User: The target is glycine cleavage system H protein: MNHPSELKYATTHEWVRIEGDLIVTGISDHAQDALGDLVYVEVPEVGSHMTAGTQAGVVESVKTASDIHAPVSGTVVEVNTALEDDPDFINDEPYGKGWIYKMKPDNIADVDQLLSNTDYEAGL
The starting design is an antibody Fv: VH: QVQLVQSGAEVKKPGASVKVSCKAFGYTFTNYGIHWVRQAPGQGLEWVGWILPKKGTTRYAQKFQGRVTMTRDTSISTAYMELSRLRSDDTAVYYCARGATKWLNRTAAYWGQGTMVTVSS VL: DIQMTQSPSSVSASVGDRVTIACQASQSIRNYLNWYQQRPGKAPQLLIYKASSLASGVPSRFSGSGSGTDFTLTINSLQPEDFATYYCQQTLETPFTFGGGTKLEIK

Predicted complex (target, then binder):
């Protein structure tokens, strides 16, 4: 399992990367491994506002469906349209091509309250 | 037009195996999951498992785990279900069915005609 | 496994009647619920997906409602071709289990 130290993590298995004034988010290597092969990703709507911890989307695998939660409050600015045809990018490159959406946080400092990779792994 | 055509009826003895084929027409085979569902005479529908043809990934209902194998041959757009160590209570019509859309694969929408498998001594 | 309990097991009705069929899941399945119609000797046909969305070509007299654990299929103004067996199915997690079926018979 690979959980890069430069990222932050939610207890619900989302990862967060800061890119300028935006964040990029997806699901962790642990989460994609537990789900198995993905068949569909429901991405959030661009322009929608999310409250931290609420449902932002869904990942559907060969086994089950699981919610994707907003790691912080903010507004969705971009979604990964490649996942329409290739949801398995999440399995193959969870931190690369498997990114799911970008958000403008209400307060970027909220990212600091998320888990380090070490604290995330300790709770698995 | 989407069509799934299954192999013909089979009569088997207990302990044998059966392999049912499901040939797909009218769409890109690798874009859609194939479900297998059975129905014993006079009984309801029972989900056996499914296969995602792109990678060949499968999931089976626990009661069939170890006895069922689902495969596909993408060069001829055909899915297969093999059930081994047959018992009399495996007597059923076996259906293959394709996912509704590539975004709604978990929902079977296009069904084959069914294959009667009879297991009797 | 998620169990799907369907009721009633059979119902008699007349052309023009309104019929409701219930389906209950053993745990929340959100809206991952399909309804199928099966005529005698035929493969099942998808009627409703995601609890309430009509499949292509399905008449508007069919409707689905519910979420979580309790779901209903409603047929308004029953037609002769609607006499069949109806199944619910959850697709939240494998195995994608079916209800036991409801046979709708002409009165």
């Amino acid at each position: 399992m690979n959980h890069p130290s430069e990222l932050k993590y939610a207890t619900t298995h989302e990862w967060v990367r800061i890119e300028g004034d935006l964040i990029v988010t997806g699901i962790s290597d642990h989460a994609q491994d537990a789900l198995g092969d993905l068949v569909y990703v429901e991405v959030p709507e661009v322009g929608s506002h999310m409250t931290a911890g609420t449902q932002a989307g869904v990942v559907e695998s060969v086994k089950t469906a699981s919610d994707i939660h907003a790691p912080v409050s903010g507004t969705v600015v971009e979604v990964n349209t490649a996942l329409e045809d290739d949801p398995d990018f999440i399995n193959d490159e969870p931190y690369g091509k498997g990114w799911i959406y970008k958000m403008k946080p209400d307060n970027i400092a909220d990212v600091d309250q998320l888990l380090s990779n070490t604290d995330y792994e300790a709770g698995l | 037009q989407v069509q799934l055509v299954q192999s013909g009826a089979e009569v088997k003895k207990p302990g044998a195996s059966v392999k049912v084929s499901c040939k797909a027409f009218g769409y890109t085979f690798t874009n859609y999951g194939i479900h297998w569902v059975r129905q014993a005479p006079g009984q309801g529908l029972e989900w056996v498992g499914w296969i995602l043809p792109k990678k060949g990934t499968t999931r089976y209902a626990q009661k069939f785990q170890g006895r069922v194998t689902m495969t596909r041959d993408t060069s001829i757009s055909t899915a297969y279900m093999e059930l081994s160590r047959l018992r009399s209570d495996d007597t059923a019509v076996y259906y293959c069915a394709r996912g509704a859309t590539k975004w709604l694969n978990r929902t079977a929408a296009y069904w084959g005609q069914g294959t009667m498998v009879t297991v009797s001594s | 496994d998620i169990q799907m309990t369907q009721s009633p097991s059979s119902v008699s009705a007349s052309v023009g009647d309104r019929v409701t069929i219930a389906c209950q899941a053993s745990q929340s399945i959100r809206n991952y619920l399909n309804w199928y119609q099966q005529r005698p000797g035929k493969a099942p046909q998808l009627l409703i997906y995601k609890a309430s969305s009509l499949a292509s070509g399905v008449p508007s007299r069919f409707s689905g409602s519910g979420s979580g654990t309790d779901f209903t299929l409603t047929i308004n103004s029953l037609q002769p071709e609607d006499f069949a067996t109806y199944y619910c199915q959850q697709t939240l997690e494998t195995p994608f289990t079916f209800g036991g079926g409801t046979k709708l018979e002409i009165k």
How does it sit on the target?

Advisor: The structures and changes in binding here are all predictions, not measurements. HC and LC mark the binder's heavy and light chains, and each chain is numbered sequentially.

The Fv closes around target residues E60 to A65. HC W50, L52 and T57 surround target V62, while HC R106 and LC Y32 both engage target E60. LC L92 and T94 make backbone hydrogen bonds along the same stretch. Farther out, HC K54, K55 and K102 and LC R30 form salt bridges with target aspartates.

User: Would LC T94K be a gain or a loss for binding?

Advisor: A large predicted loss. LC T94, in CDR-L3, rests against target K63, and their backbones share a hydrogen bond. The variant has no reliable pose, so repulsion between the two lysines is only a plausible cause. The starting design remains the template, the best so far and the base for further swaps.

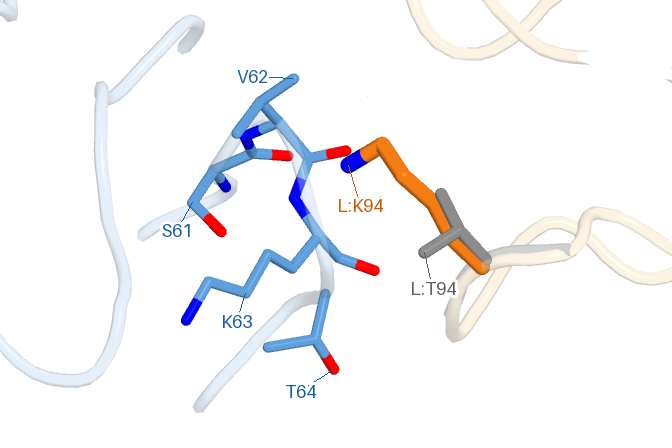
LC T94K laid onto the template's pose near target S61 to T64, with the old side chain gray, the new one orange and target residues blue. In every panel, a dashed line is a polar contact in that particular model; the discussion ignores those that don't recur across predictions.

User: If I drop HC R106N/LC R30K, would I miss a better binder?

Advisor: No, predicted binding declines sharply. HC R106, in CDR-H3, forms a salt bridge with target E60 and hydrogen bonds to the backbone of target S61 and T64. The shorter asparagine only grazes target E60, and LC Y32 loses its hydrogen bond there. LC K30 preserves the bridge to target D67, so the HC swap is the likelier cause.

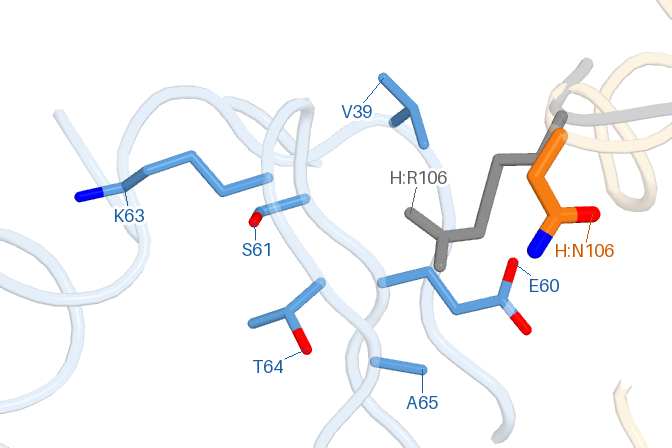
HC R106N beside target V39, E60, S61 and T64.

User: Should HC R106F/LC F96L bind worse than the template?

Advisor: Yes, it is expected to bind far worse. Phenylalanine cannot make the polar contacts of HC R106, and leucine replaces a CDR-L3 ring that only brushes target V62 and K63. Without a dependable pose, this variant cannot show which swap matters.

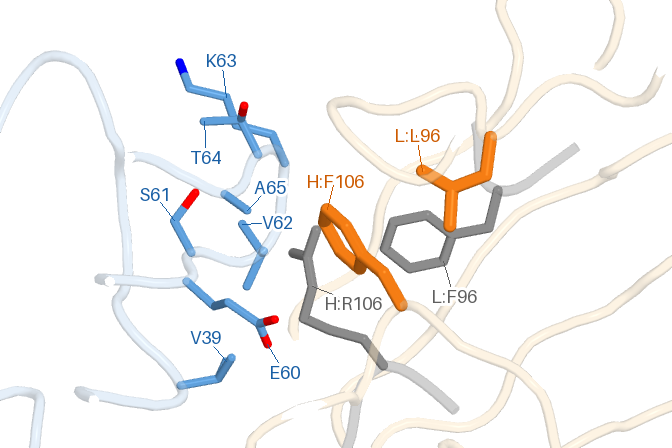
HC R106F/LC F96L around target V39 and E60 to A65.

User: Does HC W50M/LC F96P show enhanced affinity?

Advisor: No, computed affinity is greatly diminished. HC W50, in CDR-H2, covers target V62 and hydrogen-bonds to its backbone. Methionine lacks both the ring and its hydrogen bond donor, while proline could distort CDR-L3. Both explanations are inferences, since the variant's placement is uncertain.

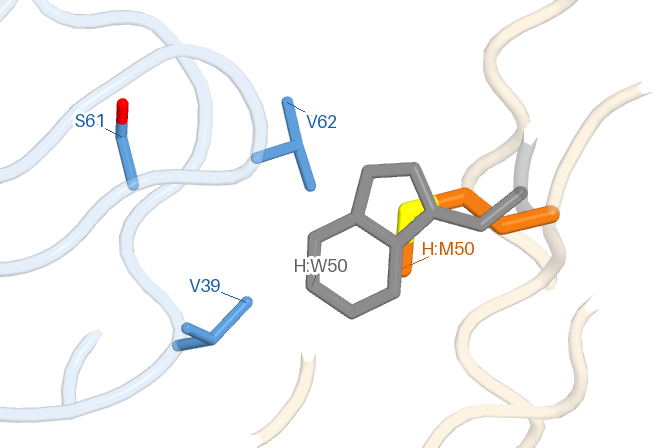
HC W50M beside target V39, S61 and V62.

User: Is LC Y32K/L92T a gain or a loss?

Advisor: A heavy loss in the prediction. LC Y32, in CDR-L1, hydrogen-bonds to target E60 and lies against target A65. LC L92 uses its backbone to hold target T64 and A65. No trustworthy pose emerges, but losing the ring or shifting that backbone could loosen this side of the interface.

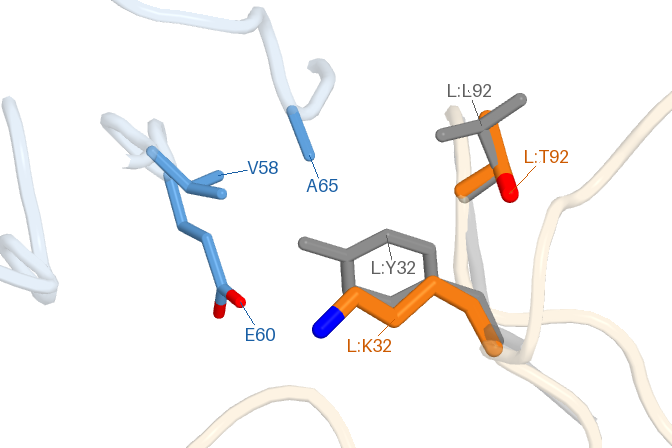
LC Y32K/L92T laid onto the template's pose near target V58, E60 and A65.

User: Would leaving out HC T101S/R106F mean missing a better binder?

Advisor: Yes, keep it: it is predicted to bind better and becomes the template. HC F106 gives up the arginine's salt bridge and hydrogen bonds but lies across target E60, S61, T64 and A65. LC T94 gains another hydrogen bond to the backbone of target K63. HC position 101 has no lasting contact before or after.

A broad ring seems to suit this surface, though the serine may help indirectly. The earlier loss with HC R106F may therefore reflect LC F96L or the absence of HC T101S.

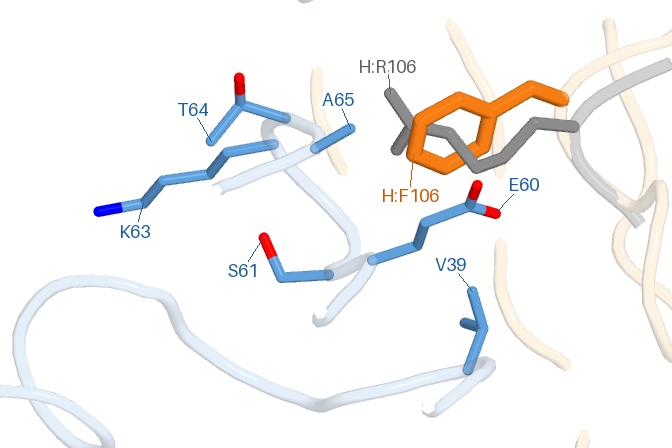
HC R106F beside target E60, S61, T64 and A65.

User: Should I expect HC W103K to bind worse than the template?

Advisor: No, modelled binding improves, and the swap is carried forward. Both side chains at this CDR-H3 position lean on target Y40, so the contacts do not explain the gain. Lysine may keep that contact through its carbon chain while adding a charge suited to an acidic target.

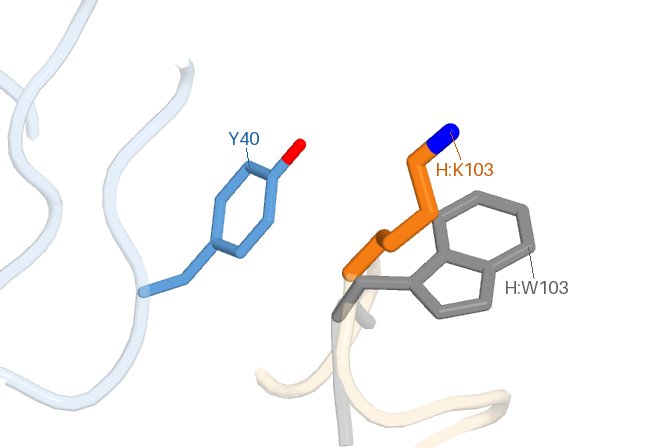
HC W103K beside target Y40.

User: Is affinity enhanced in HC N105Q/LC E93D?

Advisor: Yes, predicted affinity rises, and both swaps join the template. HC N105 hardly reaches target V39, whereas the longer glutamine settles against it, and HC W50 now contacts it too. In CDR-L3, the shorter aspartate trades packing against target T64 for a hydrogen bond. Either swap could account for the gain.

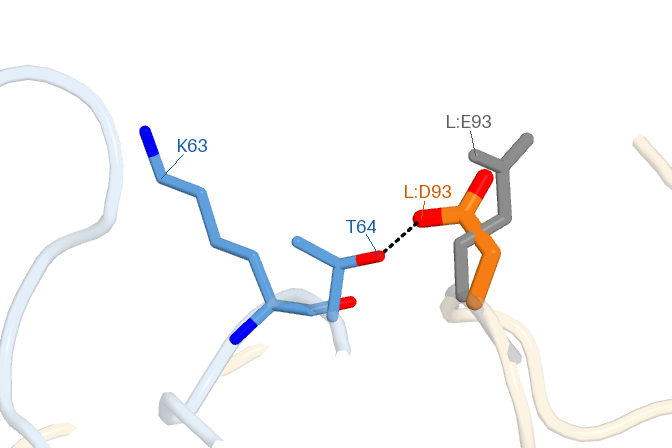
LC E93D beside target K63 and T64.

User: Would HC L52H/K54I help or hurt binding?

Advisor: It is predicted to hurt badly. In CDR-H2, HC L52 nestles against target V39 and V62, and HC K54 pairs with target D86 and D88. The variant cannot be placed reliably, but it puts a polar ring at a hydrophobic contact and removes a complementary charge, either of which could be costly.

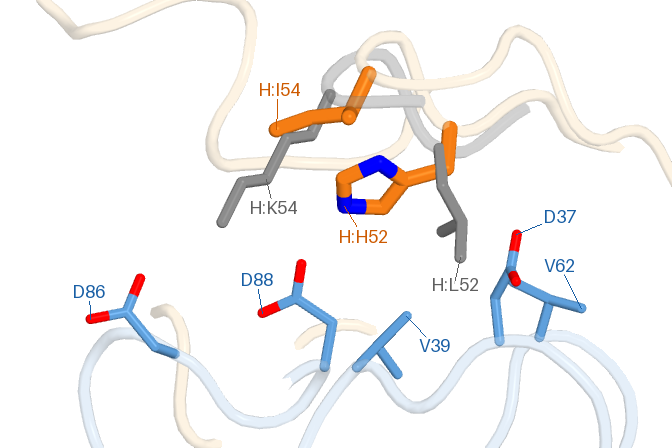
HC L52H/K54I near target V39, V62, D86 and D88.

User: Would I pass over a better binder by dropping LC R30D/Y32H?

Advisor: No, computed binding falls steeply. The salt bridge from LC R30 to target D67 gives way to two neighboring negative charges. LC H32 loses the tyrosine's hydrogen bond to target E60 and scarcely meets target A65, while HC R59 slips off target V62. Both swaps plausibly contribute.

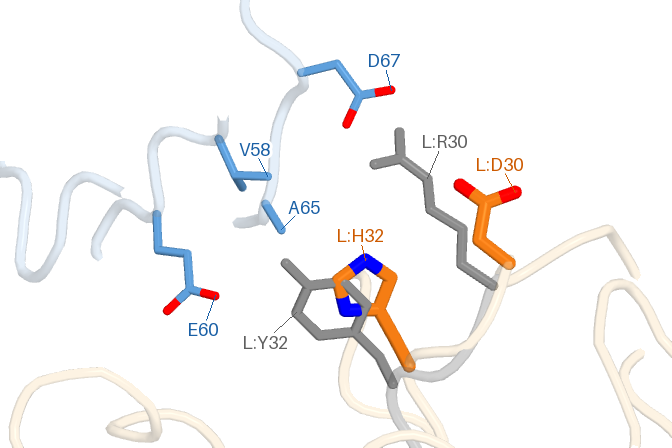
LC R30D/Y32H near target E60, A65 and D67.

User: Is HC F106I/LC Y32A likely to bind worse than the template?

Advisor: Yes, far worse by prediction. In the template, HC F106 spans target V39, E60, S61, T64 and A65, but isoleucine reaches only target E60. LC A32 makes no stable contact. HC Q105 gains a hydrogen bond to the backbone of target V39, apparently too little to offset losing both rings.

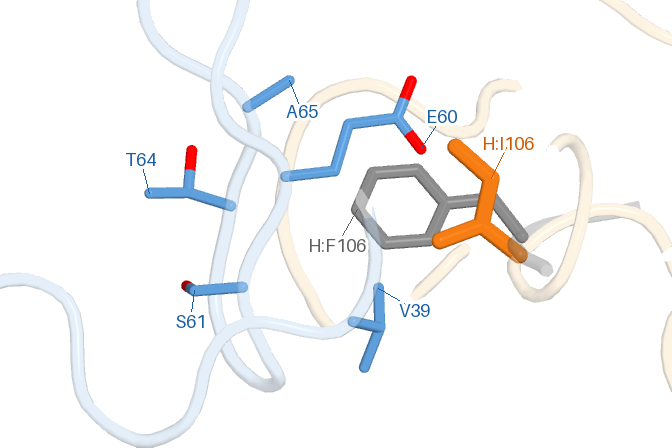
HC F106I beside target V39, E60, S61, T64 and A65.

User: Does HC K55H/LC Y32V improve on the template's affinity?

Advisor: No, expected affinity is much lower. HC K55, in CDR-H2, bridges to target D88 and D92, a role that a mostly neutral histidine would probably fill poorly. Valine cannot supply the tyrosine's hydrogen bond to target E60. There is no convincing pose to check either idea against.

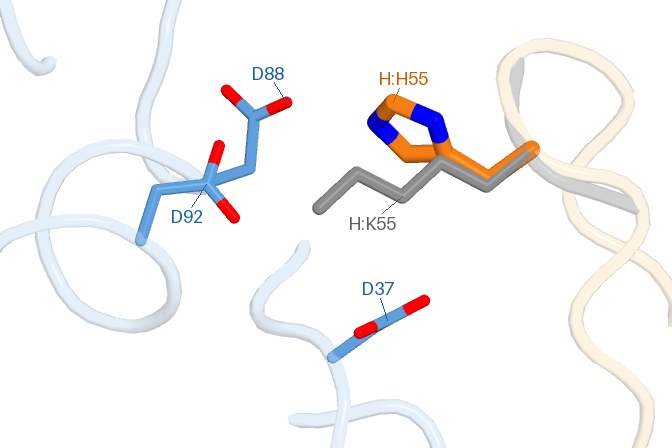
HC K55H laid onto the template's pose near target D37, D88 and D92.

User: And LC Y32N, a gain or a loss?

Advisor: A large computed loss. Asparagine keeps neither the hydrogen bond to target E60 nor the packing against target A65, and HC R59 loses contact with target V62. This swap isolates the tyrosine's importance. Its reach and ring probably matter beyond polarity alone, which fits the losses in variants carrying lysine, histidine, alanine or valine here.

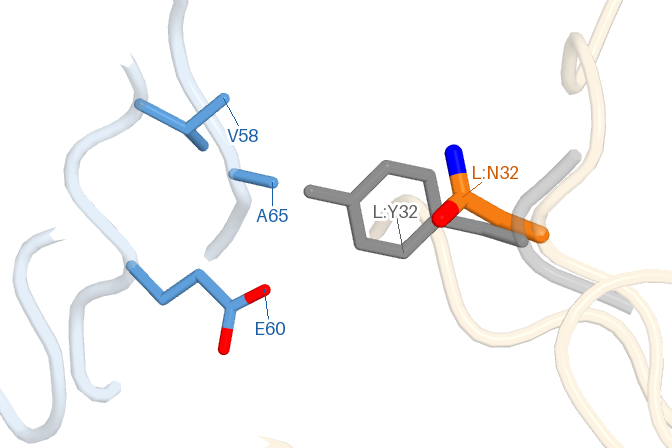
LC Y32N near target V58, E60 and A65.

User: If HC T58F/LC D93P leaves the panel, do I lose a better binder?

Advisor: No, modelled binding is far weaker. Proline removes the hydrogen bond from LC D93 to target T64, and HC position 58, in CDR-H2, loses its faint contact with target V62. New contacts appear, including a salt bridge from LC K50 to target E60. However, HC W50 loses its hydrogen bond, and HC L52 leaves target V39 and V62. This suggests that the Fv shifts at the expense of its hydrophobic grip.

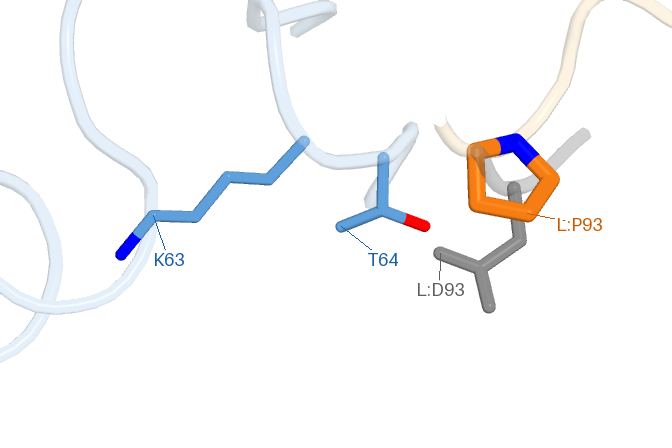
LC D93P beside target K63 and T64.

User: Should HC T58L/LC T94W bind less well than the template?

Advisor: Yes, it is predicted to bind much less well, and its pose is unresolved. HC T58 only skims target V62, whereas LC T94 fits closely against target K63 and hydrogen-bonds to its backbone. Tryptophan may be too bulky there, as lysine may be, although the HC swap could also contribute.

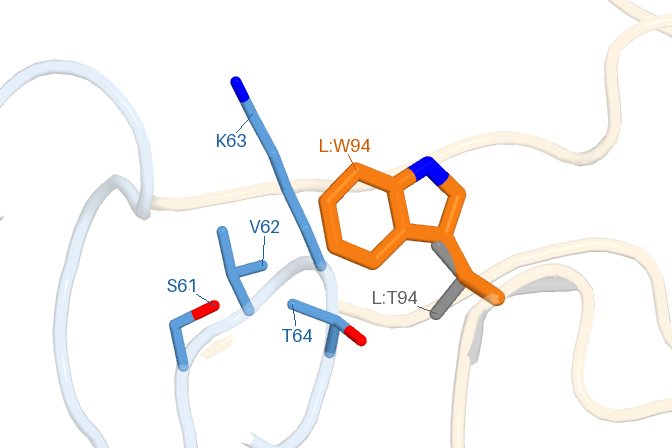
LC T94W laid onto the template's pose near target S61 to T64.

User: Does LC D93T show enhanced affinity over the template?

Advisor: No, predicted affinity is comparable, so the template stands. Threonine keeps the hydrogen bond to target T64, packs against it and adds a bond to the backbone of target K63. Meanwhile, HC K55 loses packing against target D88, as does HC R59 against target V62. These changes may cancel out.

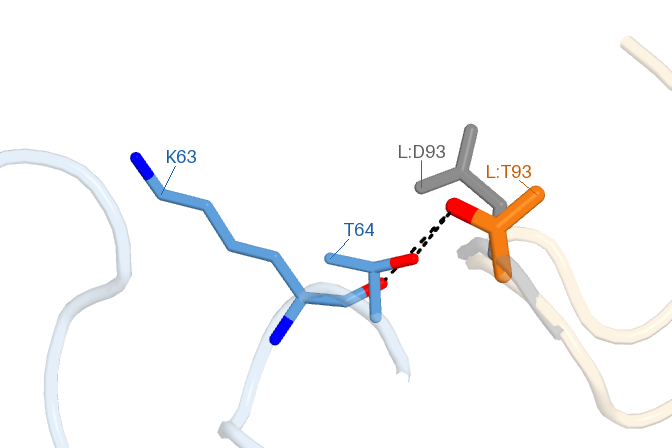
LC D93T beside target K63 and T64.

User: Which design is best overall?

Advisor: The one carrying HC T101S/W103K/N105Q/R106F and LC E93D. It is predicted to bind far better than the start, with a confidently modelled interface.

Its sequences are: VH: QVQLVQSGAEVKKPGASVKVSCKAFGYTFTNYGIHWVRQAPGQGLEWVGWILPKKGTTRYAQKFQGRVTMTRDTSISTAYMELSRLRSDDTAVYYCARGASKKLQFTAAYWGQGTMVTVSS VL: DIQMTQSPSSVSASVGDRVTIACQASQSIRNYLNWYQQRPGKAPQLLIYKASSLASGVPSRFSGSGSGTDFTLTINSLQPEDFATYYCQQTLDTPFTFGGGTKLEIK

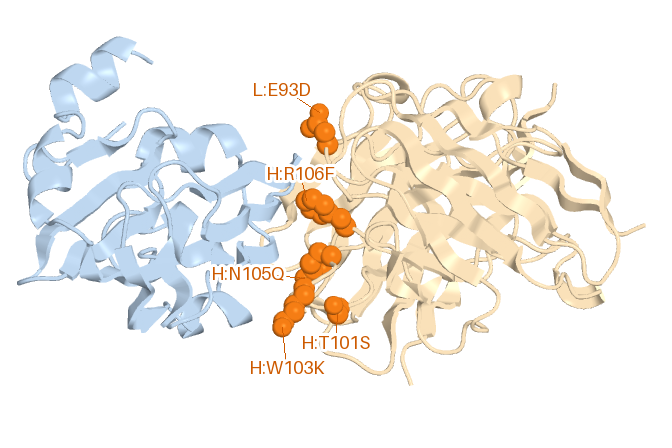
The whole final complex, with the target pale blue, the binder pale orange and side chains that differ from the start as orange spheres.

User: What does this target want from a binder?

Advisor: The predictions favor close packing around target V39 and E60 to A65. That means tryptophan and leucine at HC 50 and 52 against the valines, a broad ring at HC 106, and tyrosine at LC 32 to reach target E60. Along CDR-L3, they favor intact backbone hydrogen bonds at LC 92 and 94, a compact threonine at LC 94, and a short polar residue, aspartate or threonine, at LC 93.

Around that core, they favor positive charges at HC 54, 55 and 102 and LC 30, facing target aspartates. Lysine is preferred to tryptophan at HC 103, and glutamine at HC 105 appears to suit target V39. Many of these preferences rest on paired swaps or contacts alone, so the clearest evidence is at HC 103 and LC 32, 93 and 94.

The predictions argue against shrinking the contacting rings, crowding LC 94, putting proline into CDR-L3, and removing or reversing the charges that meet the target's acidic rim.